User: The target is a DUF306 domain-containing protein from Terrabacter: MVDEVLAGTTWVVEQVGGVVTTDPRPQLSFDAEGRVTGSTGVNRVMGRYEAADGMLAVLDAATTRMAGPPEAMEQEQRLLAVLSEPQPLVVDGDHLRLGDAETVALLARPAGT

The starting nanobody, numbered sequentially along its chain, is: QVQLQESGGGLVQAGGSLRLSCAASGNTLSLDDVGWYRQAPGKEREFVAAIDAGGETDYADSVKGRFTISRDNAKNTVYLQMNSLKPEDTAVYYCASFNNGYWGQGTQVTVSS

Backbone model:
């Protein structure tokens, strides 16, 4: 299932797991065929996505397993933890939010802004 | 569009060798970071090996010293050389291309005792 609001978009993750990201920042791209691809900042990530009824789910996720600095590995772990569960999804003009409005799991901005 | 095609699977006796290939179709895209994964019946898909675009590699502990991942950029192909095969290596082997989120169809490797 493909959600038109995400298809063809690419996002730079600015906050994940309640922590502001640092460079290299994670990125996520969503295509029209239900694929998500991107970077954790250290590793590549890919999977399938379903976006329906205000929820985003990432399925069959796979990553590369290169090692990075501890801070970057912690950032990667936070991102993967968020993606491991279905999340409420809002796209609000210039931002993508995952999680509840009170407990934001991830905030991202469009790439190239 | 890019499709991945695995080849080189088959039936082999324990201690034998096989070489798997993962080739991308669609000449406008090069393989970037590529991983090999495997799935045995009744088990989850598991990581086997990965190679990044610069040639850096990583391996699951269970295959280190027996399997070698390599790439031939001129042929847009990634290989998995599997030596000293064990019955525990029996699985469907899949390649994955991280820049576009594609999985191959899989190739069966069966190692008989």
């Amino acid at each position: 299932m493909v959600d038109e609001v995400l298809a063809g978009t690419t996002w730079v993750v600015e906050q994940v797991g309640g922590v502001v990201t640092t460079d290299p920042r994670p990125q996520l791209s969503f295509d029209a065929e239900g694929r998500v691809t991107g970077s954790t900042g250290v590793n590549r990530v890919m999977g399938r996505y379903e976006a329906a009824d205000g929820m985003l789910a990432v399925l069959d996720a796979a990553t590369t397993r290169m090692a990075g600095p501890p801070e970057a590995m912690e950032q990667e772990q936070r991102l993967l933890a968020v993606l491991s569960e279905p999340q409420p999804l809002v796209v609000d003009g210039d931002h993508l939010r995952l999680g509840d409005a009170e407990t934001v799991a991830l905030l991202a901005r469009p790439a190239g802004t | 569009q890019v499709q991945l095609q695995e080849s080189g699977g088959g039936l082999v006796q324990a201690g034998g060798s096989l070489r798997l290939s993962c080739a991308a179709s669609g000449n406008t895209l090069s393989l970037d970071d590529v991983g090999w994964y495997r799935q045995a019946p009744g088990k989850e898909r598991e990581f086997v090996a990965a190679i990044d675009a610069g040639g850096e590699t990583d391996y699951a502990d269970s295959v280190k010293g027996r399997f070698t991942i390599s790439r031939d950029n001129a042929k847009n192909t990634v290989y998995l050389q599997m030596n000293s095969l064990k019955p525990e290596d029996t699985a469907v082997y899949y390649c994955a291309s991280f820049n576009n989120g594609y999985w191959g169809q899989g190739t069966q490797v069966t190692v008989s005792s």

Advisor: All structures and binding effects here are predictions, so experiments might show something different.

User: What does D52M/A96I/Y102E do to the nanobody?

Advisor: This mutant is a comparable predicted binder, so the starting design remains the baseline. M52 in CDR2 reaches target T64 as well as M66. In CDR3, I96 stays against target M46, and E102 replaces packing on target R35 with a salt bridge. However, binder D32 and F98 lose their polar bonds to target R44, which may cancel the gains.

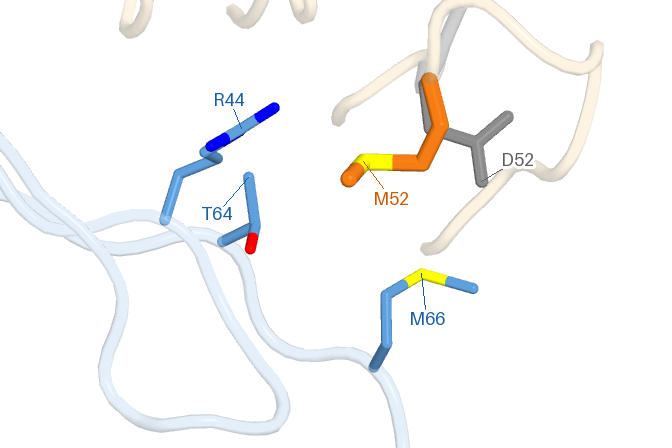
D52M beside target R44, T64 and M66, with the old side chain gray, the new one orange and target residues blue. These views use one predicted model apiece and draw its polar contacts as dashes; the text goes by what most predictions agree on, which may be fewer bonds.

User: What about D33N, in CDR1?

Advisor: It is a much poorer predicted binder. Binder D33 lies against target R44, whereas the mutant cannot be placed reliably. Asparagine is similar in size but neutral, suggesting that negative charge matters beside this arginine.

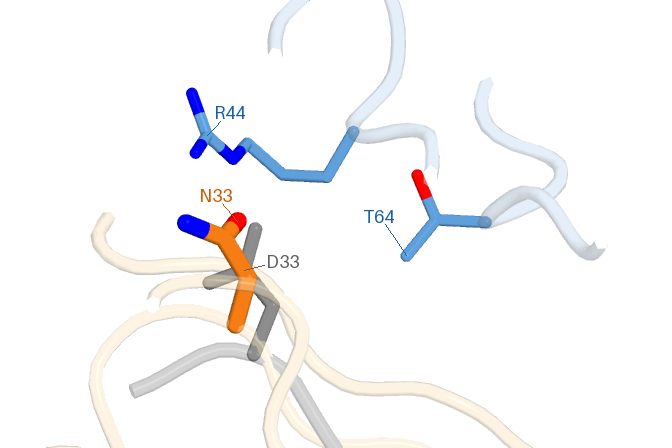
D33N with target R44 and T64.

User: And D33Q/N99Q?

Advisor: That gives a poorer predicted binder. Q33 rests on target T64 instead of R44, which also loses its salt bridge to binder D32 and backbone hydrogen bond to binder F98. Position 99 in CDR3 only grazes the target either way, so the missing charge is the likelier cause.

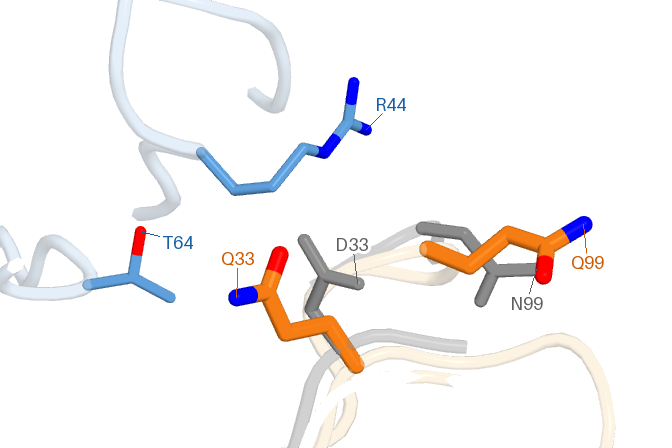
D33Q/N99Q near target R44 and T64.

User: How does N99Q/N100D/Y102T fare?

Advisor: It is a better predicted binder and becomes the baseline. D100 turns a glancing contact with target R35 into a backbone hydrogen bond, and its charge may suit that arginine. T102 gives up the tyrosine's packing on R35, while Q99 stays peripheral. No single CDR3 swap can take the credit.

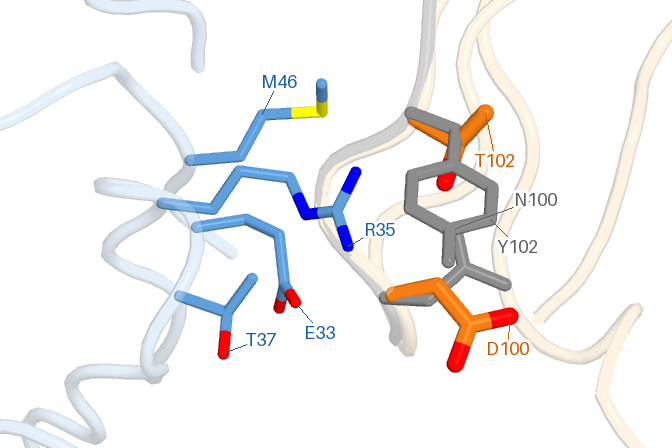
N100D/Y102T with target E33, R35, T37 and M46.

User: What happens with D33L/S97A?

Advisor: The result is a much poorer predicted binder. L33 touches target R44 and T64 but cannot form the salt bridge D33 makes to R44 in this baseline. Binder D32 loses its bridge too, and binder A50 and D58 lose packing. Position 97 in CDR3 still just skims target M46, so suspicion falls mainly on the lost acid.

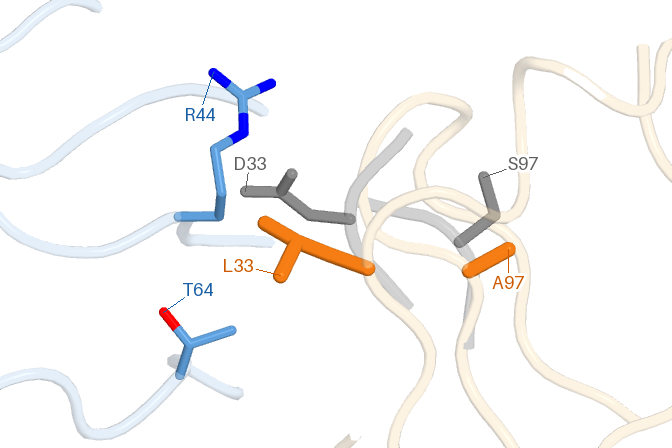
D33L/S97A beside target R44 and T64.

User: And D58E/F98E/G101W?

Advisor: This is a far poorer predicted binder, with no dependable bound structure. In the baseline, F98 in CDR3 nestles against target R44, V45, M46, A62, T63 and T64. Putting a charge there is plausibly costly, though the longer E58 or bulky W101 could contribute.

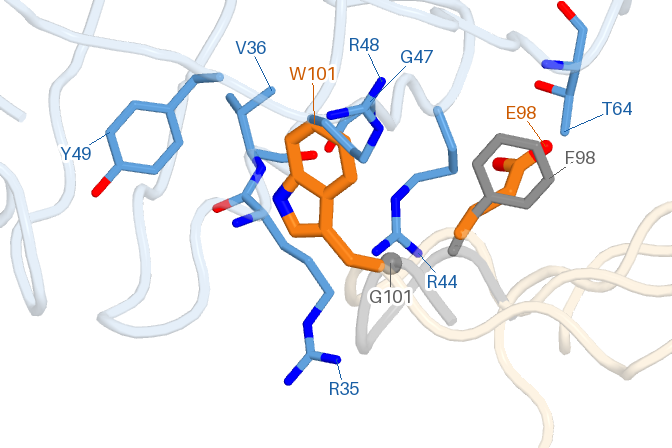
F98E/G101W laid onto the baseline's pose, with target residues including R35, R44 and T64.

User: What does D58S do, in CDR2?

Advisor: It makes a better predicted binder and is carried forward. The aspartate lay against target R65 and M66. Serine keeps the M66 contact and hydrogen-bonds to the backbone of target T64, which binder F47 now also touches. A small hydroxyl group seems to fit this loop, even though binder D33 loses its salt bridge.

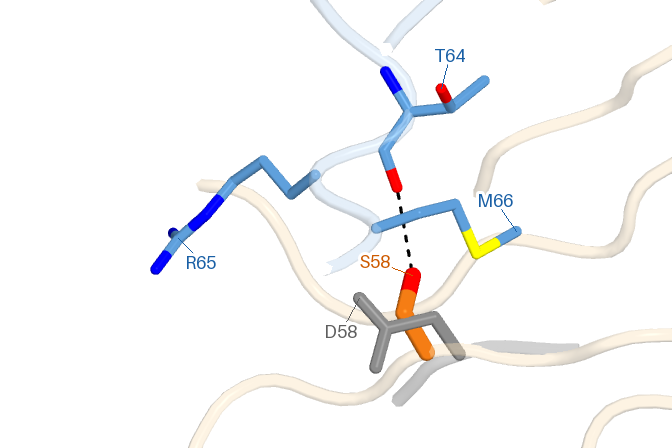
D58S with target T64, R65 and M66.

User: How about D32N/S58T?

Advisor: The mutant is a poorer predicted binder. N32 in CDR1 loses the salt bridge to target R44. T58 hydrogen-bonds to the backbone of target R65 instead of T64, and binder F47 comes off T64. Either swap could be responsible.

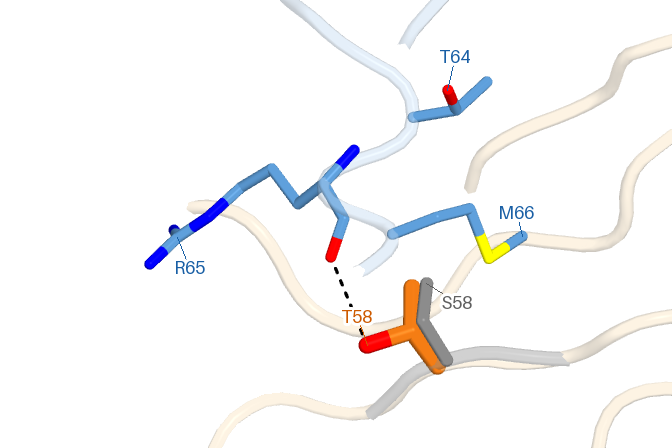
S58T beside target T64, R65 and M66.

User: And T28D/D52N?

Advisor: A better predicted binder results, and both swaps join the baseline. N52 settles against target M66, which D52 only brushed in the preceding baseline. Binder D33 gains contact with target T64, while binder D32 loses its salt bridge. D28 in CDR1 makes no lasting contact, so N52 is the more obvious explanation, but its effect is not isolated.

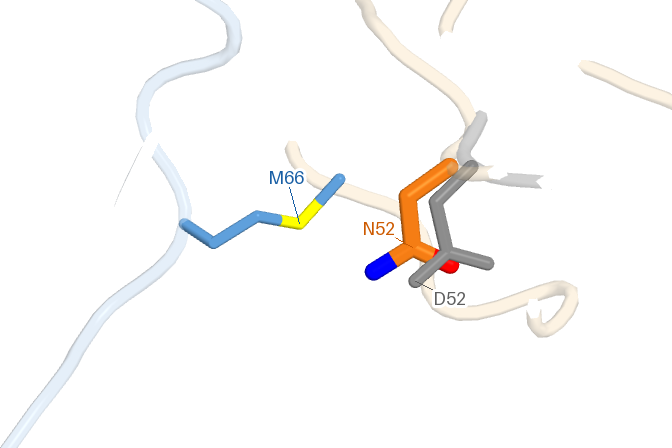
D52N next to target M66.

User: What comes of S58G?

Advisor: It is a poorer predicted binder. Glycine loses the hydrogen bond to the target's T64 backbone and most of the contact with M66, supporting a role for the serine side chain.

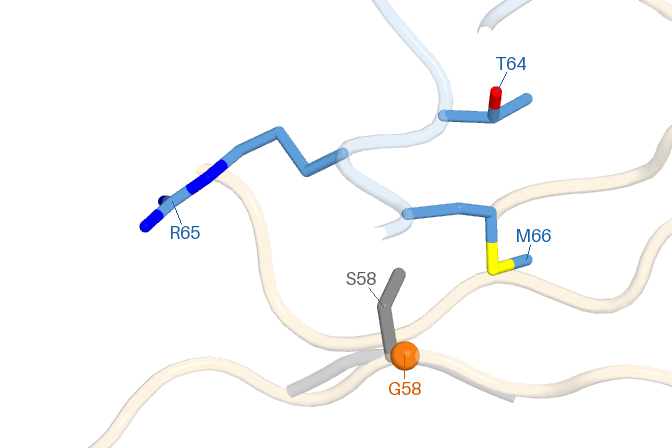
S58G with target T64, R65 and M66.

User: What about D33Y/D100A/T102S?

Advisor: Together they make a poorer predicted binder. The contacts do not explain it: Y33 still meets target R44 and T64, and binder positions 100 and 102 remain marginal. Removing acids near target R44 and R35 is one possible cause.

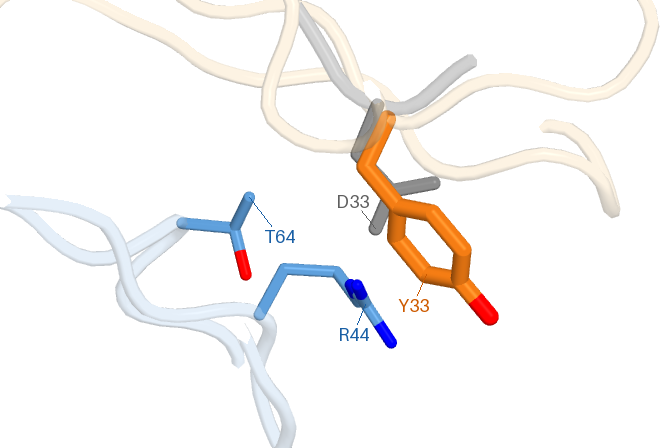
D33Y beside target R44 and T64.

User: How does N52W/S97E turn out?

Advisor: It is a much poorer predicted binder, and its position on the target is uncertain. Tryptophan may be too large where N52 meets target M66, or glutamate may bring an unwelcome charge near target M46, which S97 skims.

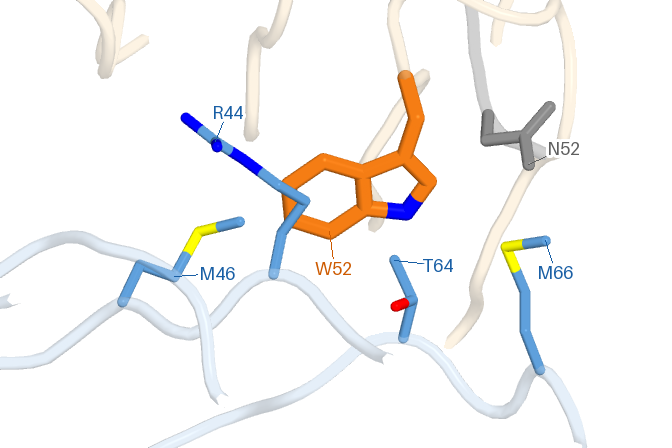
N52W with target R44, M46, T64 and M66.

User: And S97T/F98Y/D100S?

Advisor: This combination is a poorer predicted binder. Y98 adds a hydrogen bond to the target's T63 backbone but loses contact with V45. Binder D33 also leaves target T64, and binder W103 leaves target A62. Binder positions 97 and 100 stay peripheral. The extra hydroxyl at 98 may disturb a snug fit, though the other swaps could matter.

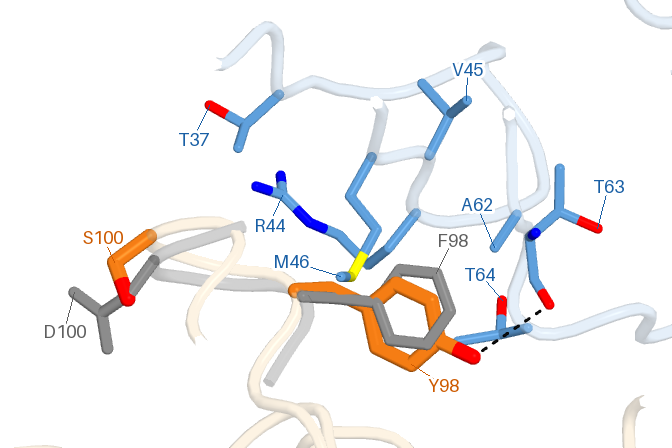
F98Y/D100S among target residues including R44, V45, A62 and T63.

User: What does S58N/G101R do?

Advisor: It yields a far poorer predicted binder. Where glycine hardly met the target, R101 in CDR3 presses on target R35 and T37 and forms a salt bridge with target D31, but its positive charge sits close to R35. N58 shifts its hydrogen bond from the backbone of target T64 to that of R65 and leaves M66. Repulsion, the shifted bond or both may outweigh the bridge.

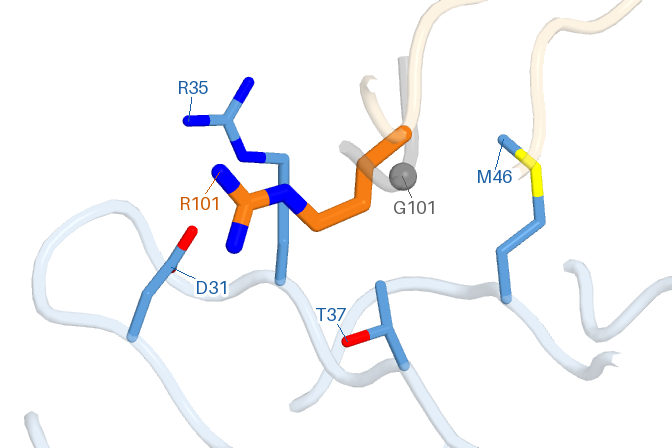
G101R with target D31, R35, T37 and M46.

User: How about A50V, in CDR2?

Advisor: That is a poorer predicted binder. Valine touches target T64 as alanine does, but binder F47 loses that contact, and binder S58 redirects its hydrogen bond to the target's R65 backbone. The added bulk probably nudges this loop out of its preferred fit.

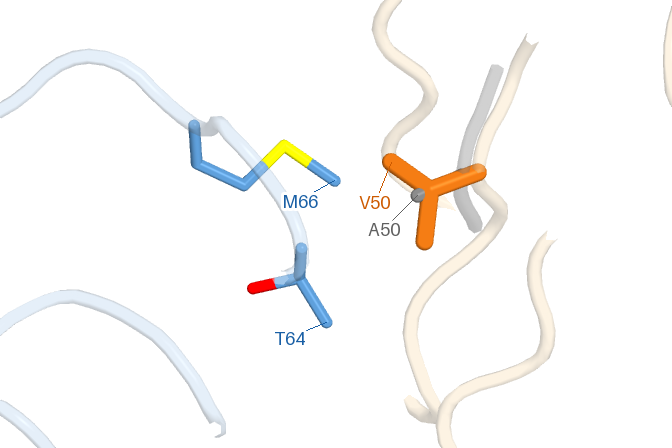
A50V beside target T64 and M66.

User: And E56L?

Advisor: It is neither a better nor a poorer predicted binder, so the baseline stands. Both side chains lie against target M66, suggesting that this CDR2 contact does not depend on charge.

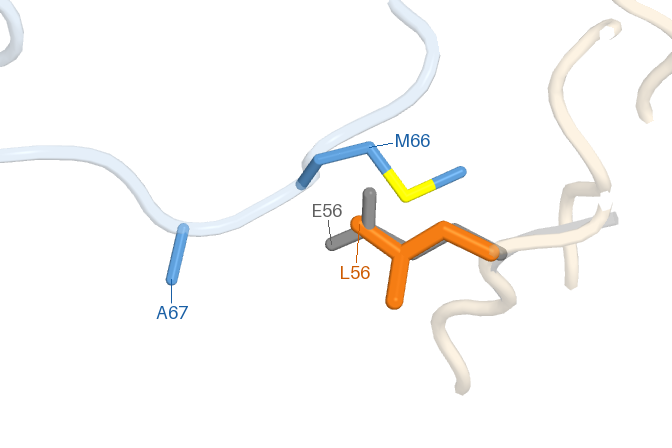
E56L with target M66 and A67.

User: Which design comes out best overall?

Advisor: The one carrying T28D/D52N/D58S/N99Q/N100D/Y102T, a far better predicted binder than the start, with a confidently modelled interface: QVQLQESGGGLVQAGGSLRLSCAASGNDLSLDDVGWYRQAPGKEREFVAAINAGGETSYADSVKGRFTISRDNAKNTVYLQMNSLKPEDTAVYYCASFQDGTWGQGTQVTVSS

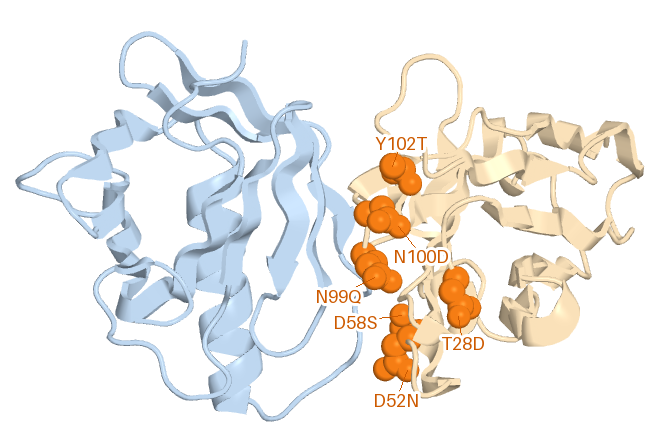
The whole final complex, with the target pale blue, the binder pale orange and side chains that differ from the start as orange spheres.

User: What does this target want from a binder?

Advisor: The predictions favor a largely aromatic surface against the target's R44 to M46 and A62 to T64 stretches. Binder F98 sits at its center, with A96 and framework W103 on target M46. Framework Y37 covers target A62 and hydrogen-bonds to the T63 backbone, while framework F47 meets target T64 and R65. Those framework residues are never varied, so their roles are inferred from contacts alone.

Along the target's T64 to M66 loop, the predictions favor compact binder side chains: alanine at 50, serine at 58 for the bond to the T64 backbone, and probably asparagine at 52. Position 56 accepts glutamate or leucine. They also favor aspartate at binder 33 beside target R44 and, less certainly, at binder 100 near target R35.

They disfavor neutralizing binder 33, enlarging 50 to valine and removing the serine hydroxyl at 58. With less certainty, because those swaps come in combinations, they also disfavor replacing F98, placing tryptophan at 52 or an acid at 97, and adding bulk or positive charge at 101. A new salt bridge or hydrogen bond does not ensure a better predicted binder when existing contacts are lost alongside it.